# Mutating a nanobody against DNA polymerase III subunit beta

The target was DNA polymerase III subunit beta from Pseudomonadota, possibly a single domain of it.

Target sequence: MIFGLSDAVVASLRQVFAEFPAIDRVLIFGSRAKGHFKDGSDIDLAVLAPGLSDADFTVLWSRLDDLPLVFKLDVLHWDRLGNERLKAKVLGEGRVLFESRQSTE

Starting nanobody, numbered sequentially along the chain: QVQLQESGGGLVQAGGSLRLSCAVSGITVSGYDMYWYRQAPGKQRELVAIIEDDGSPDYADSAKGRFTISRDNTKNTVYLQMDNLKPEDTAVYYCNAIVRGIDYWGQGTQVTVSS

Structure prediction before any mutation:
């Protein structure tokens, strides 16, 4: 269990992300990343994928939304985000949930 | 199509008040966090206020005690009440929301505070 999520939930999320080669990594942020979550807390994710189009991001969103999870997912396209408060929150709180094989060393 | 339309800006004397409006279409405002930002000439854009999806407000230090963010769910509109305005508040004010992971901004409304 990580970030208050069962291994099954984490695996389900990672399986979806693995279907999208353009994703470099996914960060979890918010209460779950800080350890200040309740049982029903949202899952806040930021997708780092410079090459992922808005259309492909919409496909990603739909696949995540179709997962049989009881939690609300809040998923951001990091590379399209201009809201500075939210960018700073992700940078300050973010923890790696998924990383592609092609991560920089 | 998500659209944000700011209005209510103008010229006002220092110490005065303005109410900005952000008319929203394409979503129901009560389902989203809504933001006010501002950008003065030659400066970085800065946060002014947030109204969270549950209605809870949060303010930047420069706005605390002078500005009030609110919303009217029946009009699908977010407001920024600005009181005791100072010349330093002169900026273009922007409304912002994140909808299904994508960032949306209005065109901005100019606020000019004369000394």
């Amino acid at each position: 269990m990580i970030f208050g999520l069962s291994d099954a939930v984490v695996a389900s999320l990672r399986q979806v992300f693995a279907e999208f080669p353009a994703i470099d990594r996914v960060l979890i942020f918010g209460s779950r990343a800080k350890g200040h979550f309740k049982d029903g807390s949202d899952i806040d994710l930021a997708v780092l994928a410079p090459g992922l189009s808005d259309a492909d991001f919409t496909v990603l969103w739909s696949r995540l939304d179709d997962l049989p999870l009881v939690f609300k997912l809040d998923v951001l396209h990091w590379d399209r985000l201009g809201n500075e408060r939210l960018k700073a929150k992700v940078l300050g709180e973010g923890r790696v949930l998924f990383e592609s094989r092609q991560s920089t060393e | 199509q998500v659209q944000l339309q700011e209005s209510g800006g103008g010229l006002v004397q220092a110490g005065g008040s303005l109410r900005l409006s952000c008319a929203v279409s394409g979503i129901t405002v009560s389902g989203y966090d809504m933001y006010w930002y501002r950008q003065a000439p030659g400066k970085q854009r800065e946060l002014v206020a947030i109204i969270e999806d549950d209605g809870s407000p949060d303010y930047a230090d420069s706005a605390k005690g002078r500005f009030t963010i609110s919303r009217d769910n029946t009009k699908n509109t977010v407001y920024l009440q600005m009181d005791n305005l100072k010349p330093e508040d002169t900026a273009v004010y922007y409304c912002n929301a994140i909808v299904r992971g994508i960032d949306y901004w209005g065109q901005g409304t100019q606020v000019t505070v004369s000394s």

All structures and binding effects described here were predicted by computer, and none was measured experimentally.

## G101S

G101, in the binder's CDR3, made backbone-to-backbone hydrogen bonds with target V75 and H77. Serine was predicted to be severely damaging, and the starting design remained the reference. No reliable binding pose emerged, perhaps because a polar side chain fitted poorly where the two backbones met.

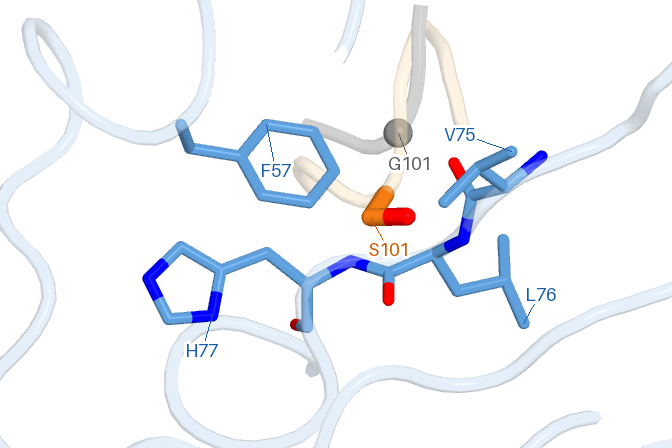
G101S overlaid on the reference pose near target V75 and H77, with the old side chain gray, the new orange and target residues blue. Each close-up shows one of several predicted models, with close polar atoms joined by dashes; only those that persist from model to model count as bonds in the text.

## I102F

I102, also in CDR3, rested against target F57 and H77. Phenylalanine came out ahead in the prediction, making this design the reference. It kept both contacts and added target D54 and R80, probably because the broad aromatic ring covered more surface.

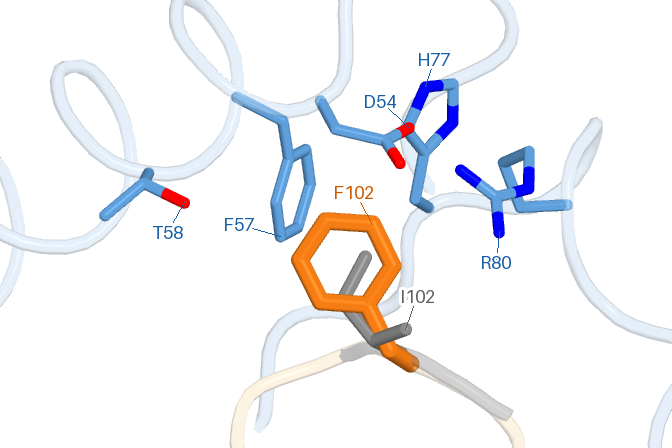
I102F with target D54, F57, H77 and R80.

## Y35R, I50S and R100P

Y35 in CDR1 touched target N83, I50 in CDR2 touched target R85, and R100 in CDR3 lay against target W61. Together, the mutations were expected to reduce affinity sharply. The design had no dependable pose, and with three contacts altered, no single mutation could be blamed.

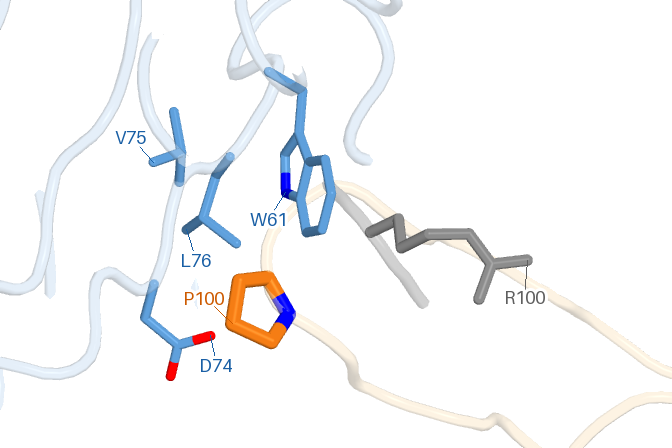
R100P overlaid on the reference pose near target W61 and D74.

## N96R

N96 in CDR3 packed against and hydrogen-bonded to N83, a target loop residue. Arginine fell far behind in the prediction, with no convincing complex. Its long, charged side chain may have crowded a spot suited to a compact amide.

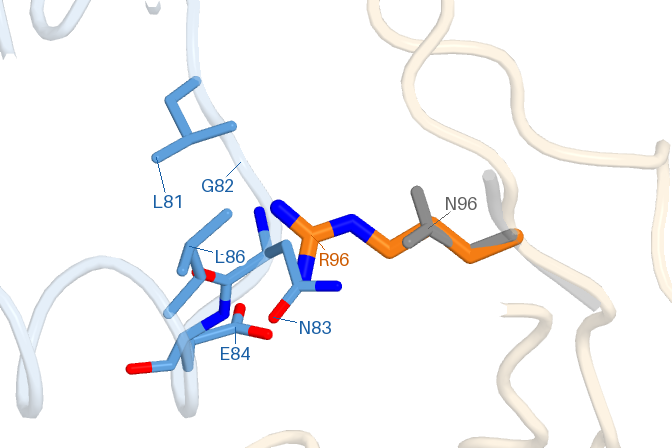
N96R overlaid on the reference pose near target G82, N83 and E84.

## F102H

The reference's F102 contacted target D54, F57, H77 and R80. Histidine was predicted to impair binding greatly, and its placement was uncertain. Since both isoleucine and phenylalanine had supported a pose, hydrophobicity probably mattered more than having a ring.

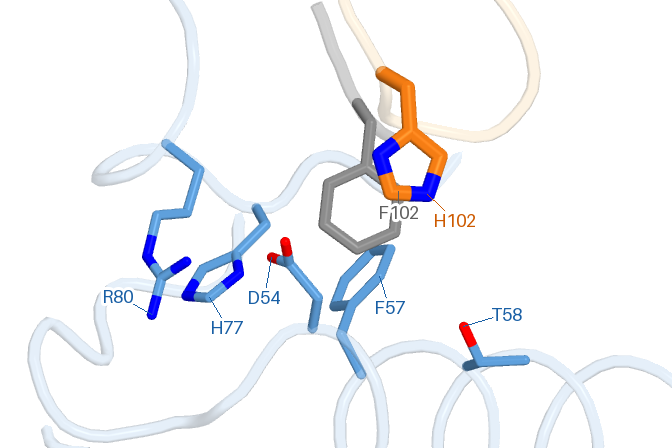
F102H with target D54, F57, H77 and R80.

## D58A, I98N and R100G

D58 in CDR2 formed a salt bridge with target R85, I98 in CDR3 touched target L81 and L86, and R100 met target W61. The prediction put this design well behind the reference, without a trustworthy pose. Losing the charge pair, adding polarity beside leucines or removing the arginine could each have contributed.

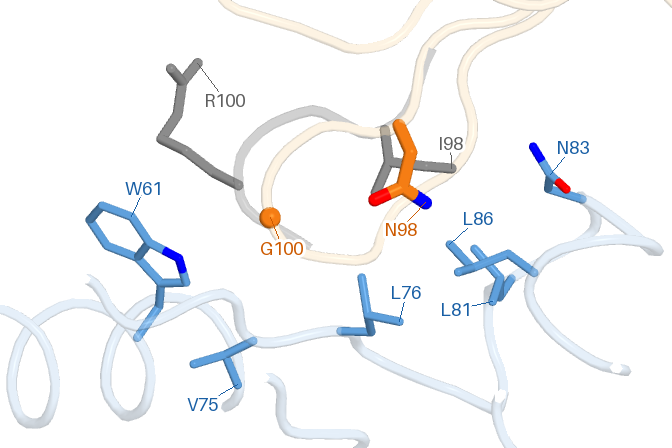
I98N and R100G overlaid on the reference pose near target W61, L81 and L86.

## Y35H

The binder's Y35 leaned on target N83. Histidine was predicted to be highly damaging, and the nanobody could not be placed with confidence. The smaller, more polar ring may have covered that asparagine less well.

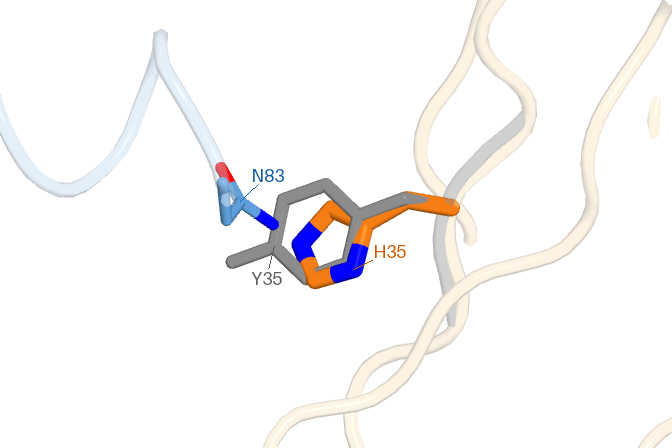
Y35H overlaid on the reference pose beside target N83.

## R100G

The binder's R100 packed against W61 on a target helix. Glycine alone was expected to reduce affinity substantially, and it yielded no reliable pose. It left no side chain to cover the tryptophan and may also have loosened CDR3.

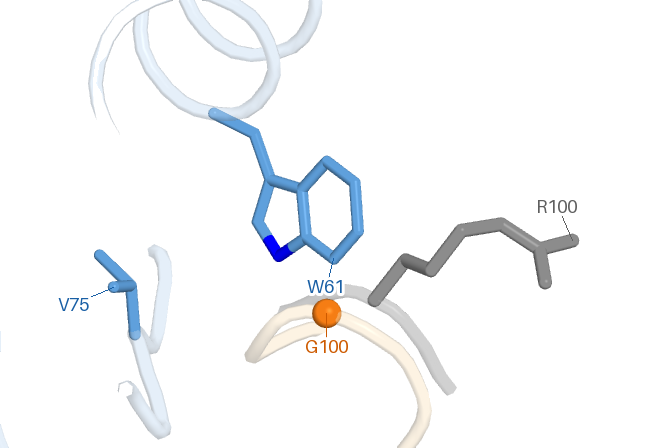
R100G overlaid on the reference pose near target W61 and V75.

## D58S, I98L and G101P

D58 paired with target R85, I98 touched target L81 and L86, and G101 bonded to the target backbone at H77. The combination came out far behind in the prediction.

S58 made no lasting contact, and L98 retained only target L86. P101 kept the backbone bond and touched target F57 and L76. R100 moved from target W61 to D74 and L76, while F102 lost target F57 and D103 stopped packing on target G82. The new contacts apparently could not offset the lost salt bridge and disturbed CDR3 packing.

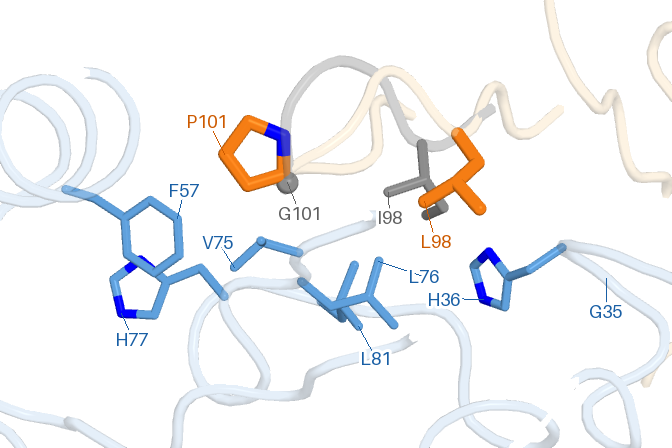
G101P and I98L with target F57, L76, H77 and L81.

## G101N

In the reference, G101 was hydrogen-bonded to the backbone of target H77. Asparagine was predicted to impair binding severely, leaving the pose unresolved. Like serine, it probably brought a polar group too close to hydrophobic target residues.

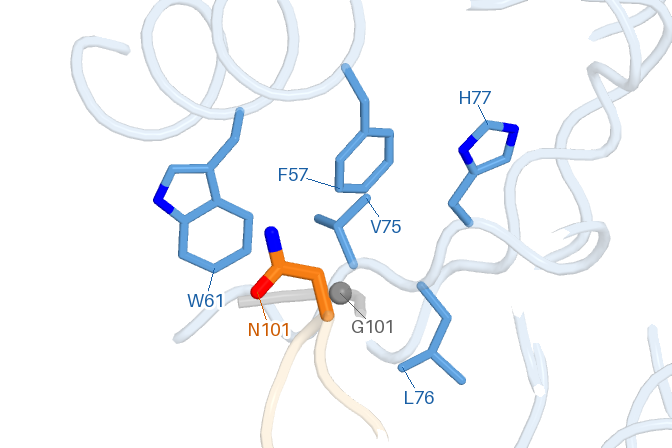
G101N with target F57, W61, V75 and H77.

## R100Y

The binder's R100 lay on target W61. Tyrosine came out behind in the prediction, though less drastically than glycine. It still packed on W61, so the contacts did not explain the drop, although arginine's charge or flexibility may have mattered.

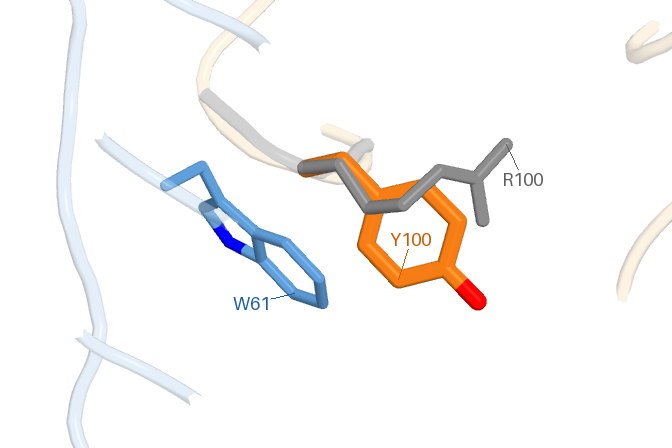
R100Y beside target W61.

## Y35N, G101W and D103L

Y35 touched target N83, and G101 bonded to target H77. D103 in CDR3 packed on target L81 and G82 and hydrogen-bonded to the target backbone at G82 and N83. A large loss of affinity was expected for this design, which lacked a credible pose. Leucine could not make those side-chain hydrogen bonds, and tryptophan may have been too bulky, but neither was tested alone.

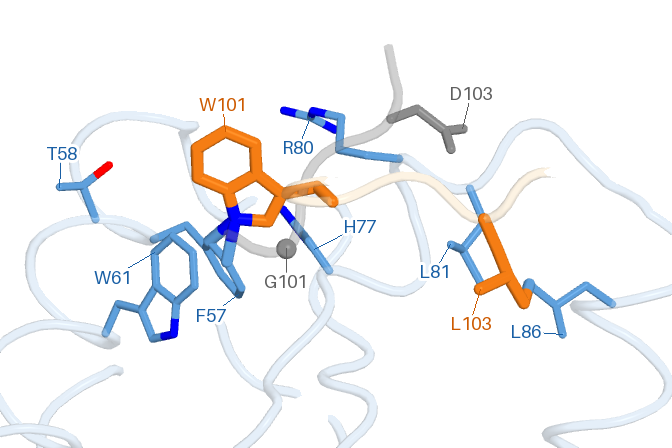
G101W and D103L with target F57, W61, H77 and L81.

## I98Q, R100S and F102Q

These CDR3 residues covered much of the target's contact surface: I98 at L81 and L86, R100 at W61, and F102 at D54, F57, H77 and R80. Mutating all three was predicted to be very damaging. No dependable complex formed in the model, plausibly because neutral polar side chains replaced so much hydrophobic packing.

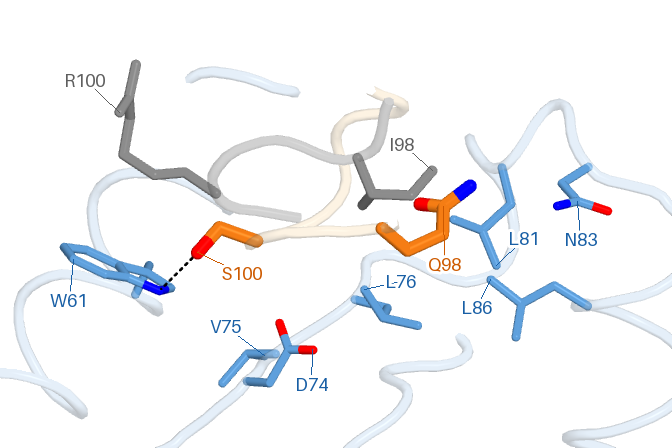
I98Q and R100S with target W61, L81 and L86.

## I50M, R100F and D103R

I50 touched target R85, R100 touched target W61, and D103 gripped the target backbone at G82 and N83. The prediction left this design far behind, with its pose in doubt. Reversing the charge at 103 was a likely contributor, since arginine cannot accept hydrogen bonds as a carboxylate does.

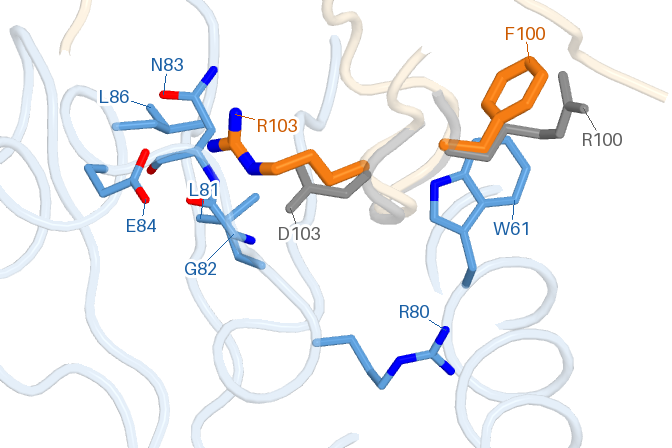
D103R and R100F overlaid on the reference pose near target W61, G82 and N83.

## I98A, G101A and D103E

I98 contacted target L81 and L86, G101 bonded to target H77, and D103 held the target's L81–N83 loop. These mutations were predicted to be advantageous together, and the design became the reference, carrying I102F forward.

A98 now touched target L76, and A101 packed on target F57 and W61. E103 retained the L81 contact and both backbone hydrogen bonds. Elsewhere, D33 in CDR1 gained a salt bridge with target K89, R100 gained one with target D65, and Y35 reached target R85. Framework R45 lost a salt bridge with target E84, and F102 lost target D54 and F57.

The nanobody seemed to have settled into a different fit, so the predicted gain could not be assigned to one mutation.

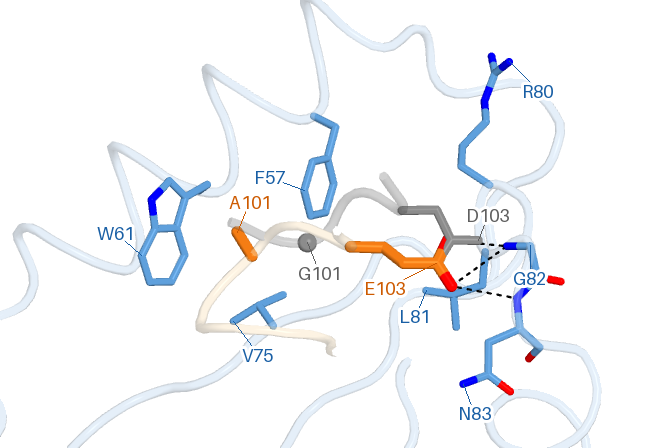
D103E and G101A with target F57, W61, G82 and N83.

## D33T, Y35V and D58G

D33 and D58 formed salt bridges with target K89 and R85, respectively, while Y35 touched target N83 and R85. This design was expected to reduce affinity steeply, and it had no reliable pose. It removed two acids and an aromatic ring facing a positively charged helix, which probably accounted for the loss.

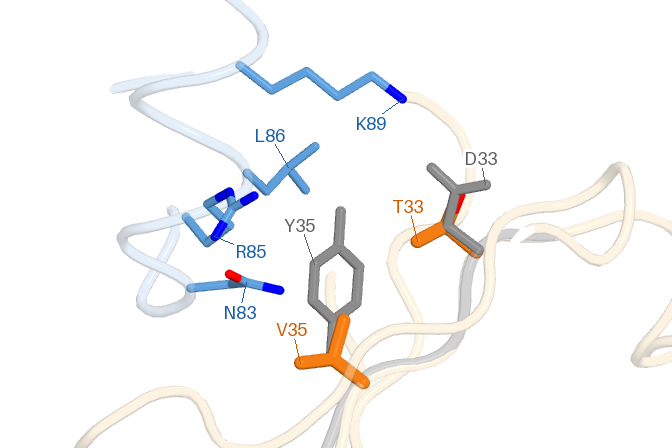
Y35V and D33T overlaid on the reference pose near target N83, R85 and K89.

## E103F

The binder's E103 touched target L81 and hydrogen-bonded to the target backbone at G82 and N83. Phenylalanine was predicted to impair binding heavily, with no well-defined complex. Its ring could not replace those bonds, suggesting that the carboxylate shared by aspartate and glutamate was the important feature.

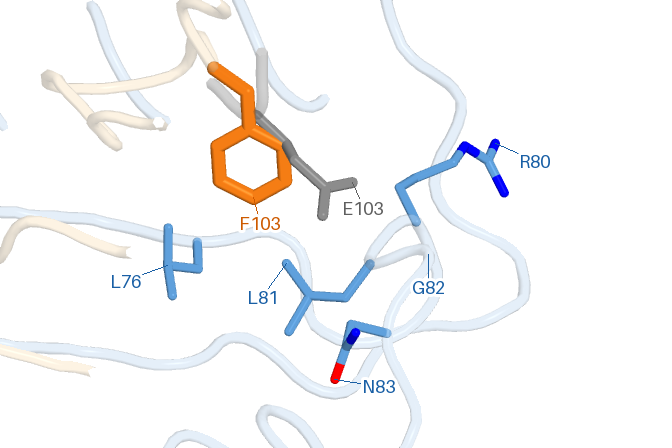
E103F with target L81, G82 and N83.

## D33W, N96S and A101M

D33 paired with target K89, N96 bonded to target N83, and A101 nestled against target F57 and W61. The trio came out far behind in the prediction and could not be positioned reliably. The lost charge, shorter reach at 96 and extra bulk at 101 were all possible causes.

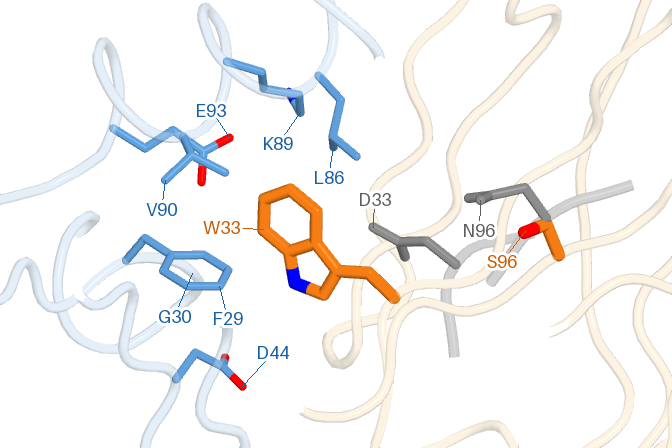
D33W and N96S with target L86, K89 and E93.

## The final design

The best design carried I98A, G101A, I102F and D103E. It came out far ahead of the start in the prediction, with a confidently modelled interface.

Final sequence: QVQLQESGGGLVQAGGSLRLSCAVSGITVSGYDMYWYRQAPGKQRELVAIIEDDGSPDYADSAKGRFTISRDNTKNTVYLQMDNLKPEDTAVYYCNAAVRAFEYWGQGTQVTVSS

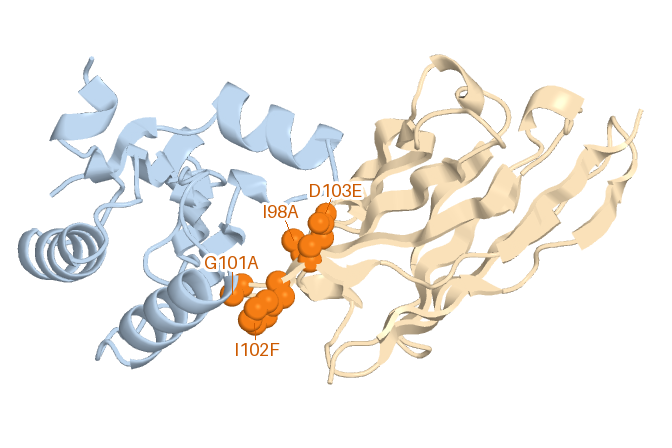
The final complex, with the target pale blue, the binder pale orange and mutated side chains as orange spheres.

## What the predictions favor

Around target G82 and N83, the predictions favored an acid at binder position 103, asparagine at 96 and tyrosine at 35, supported by framework Y37 and W105. At target R85 and K89, the final design used D58 and D33 for salt bridges, with L47 and I50 packing on R85. Neither acid was mutated alone, so their individual value remained uncertain.

At target F57 and W61, position 101 appeared to suit glycine or alanine. Arginine was preferred at 100, where it covered target W61, paired with D65 and made backbone bonds to D74 and V75. Alanine at 98 fitted against target L76, though only tested in combination. Phenylalanine was favored at 102, with the caveat that it was no longer a clear contact in the final complex.

The predictions argued against polar or bulky residues at 101, histidine at 35 or 102, arginine at 96, replacing R100, and removing the carboxylate at 103.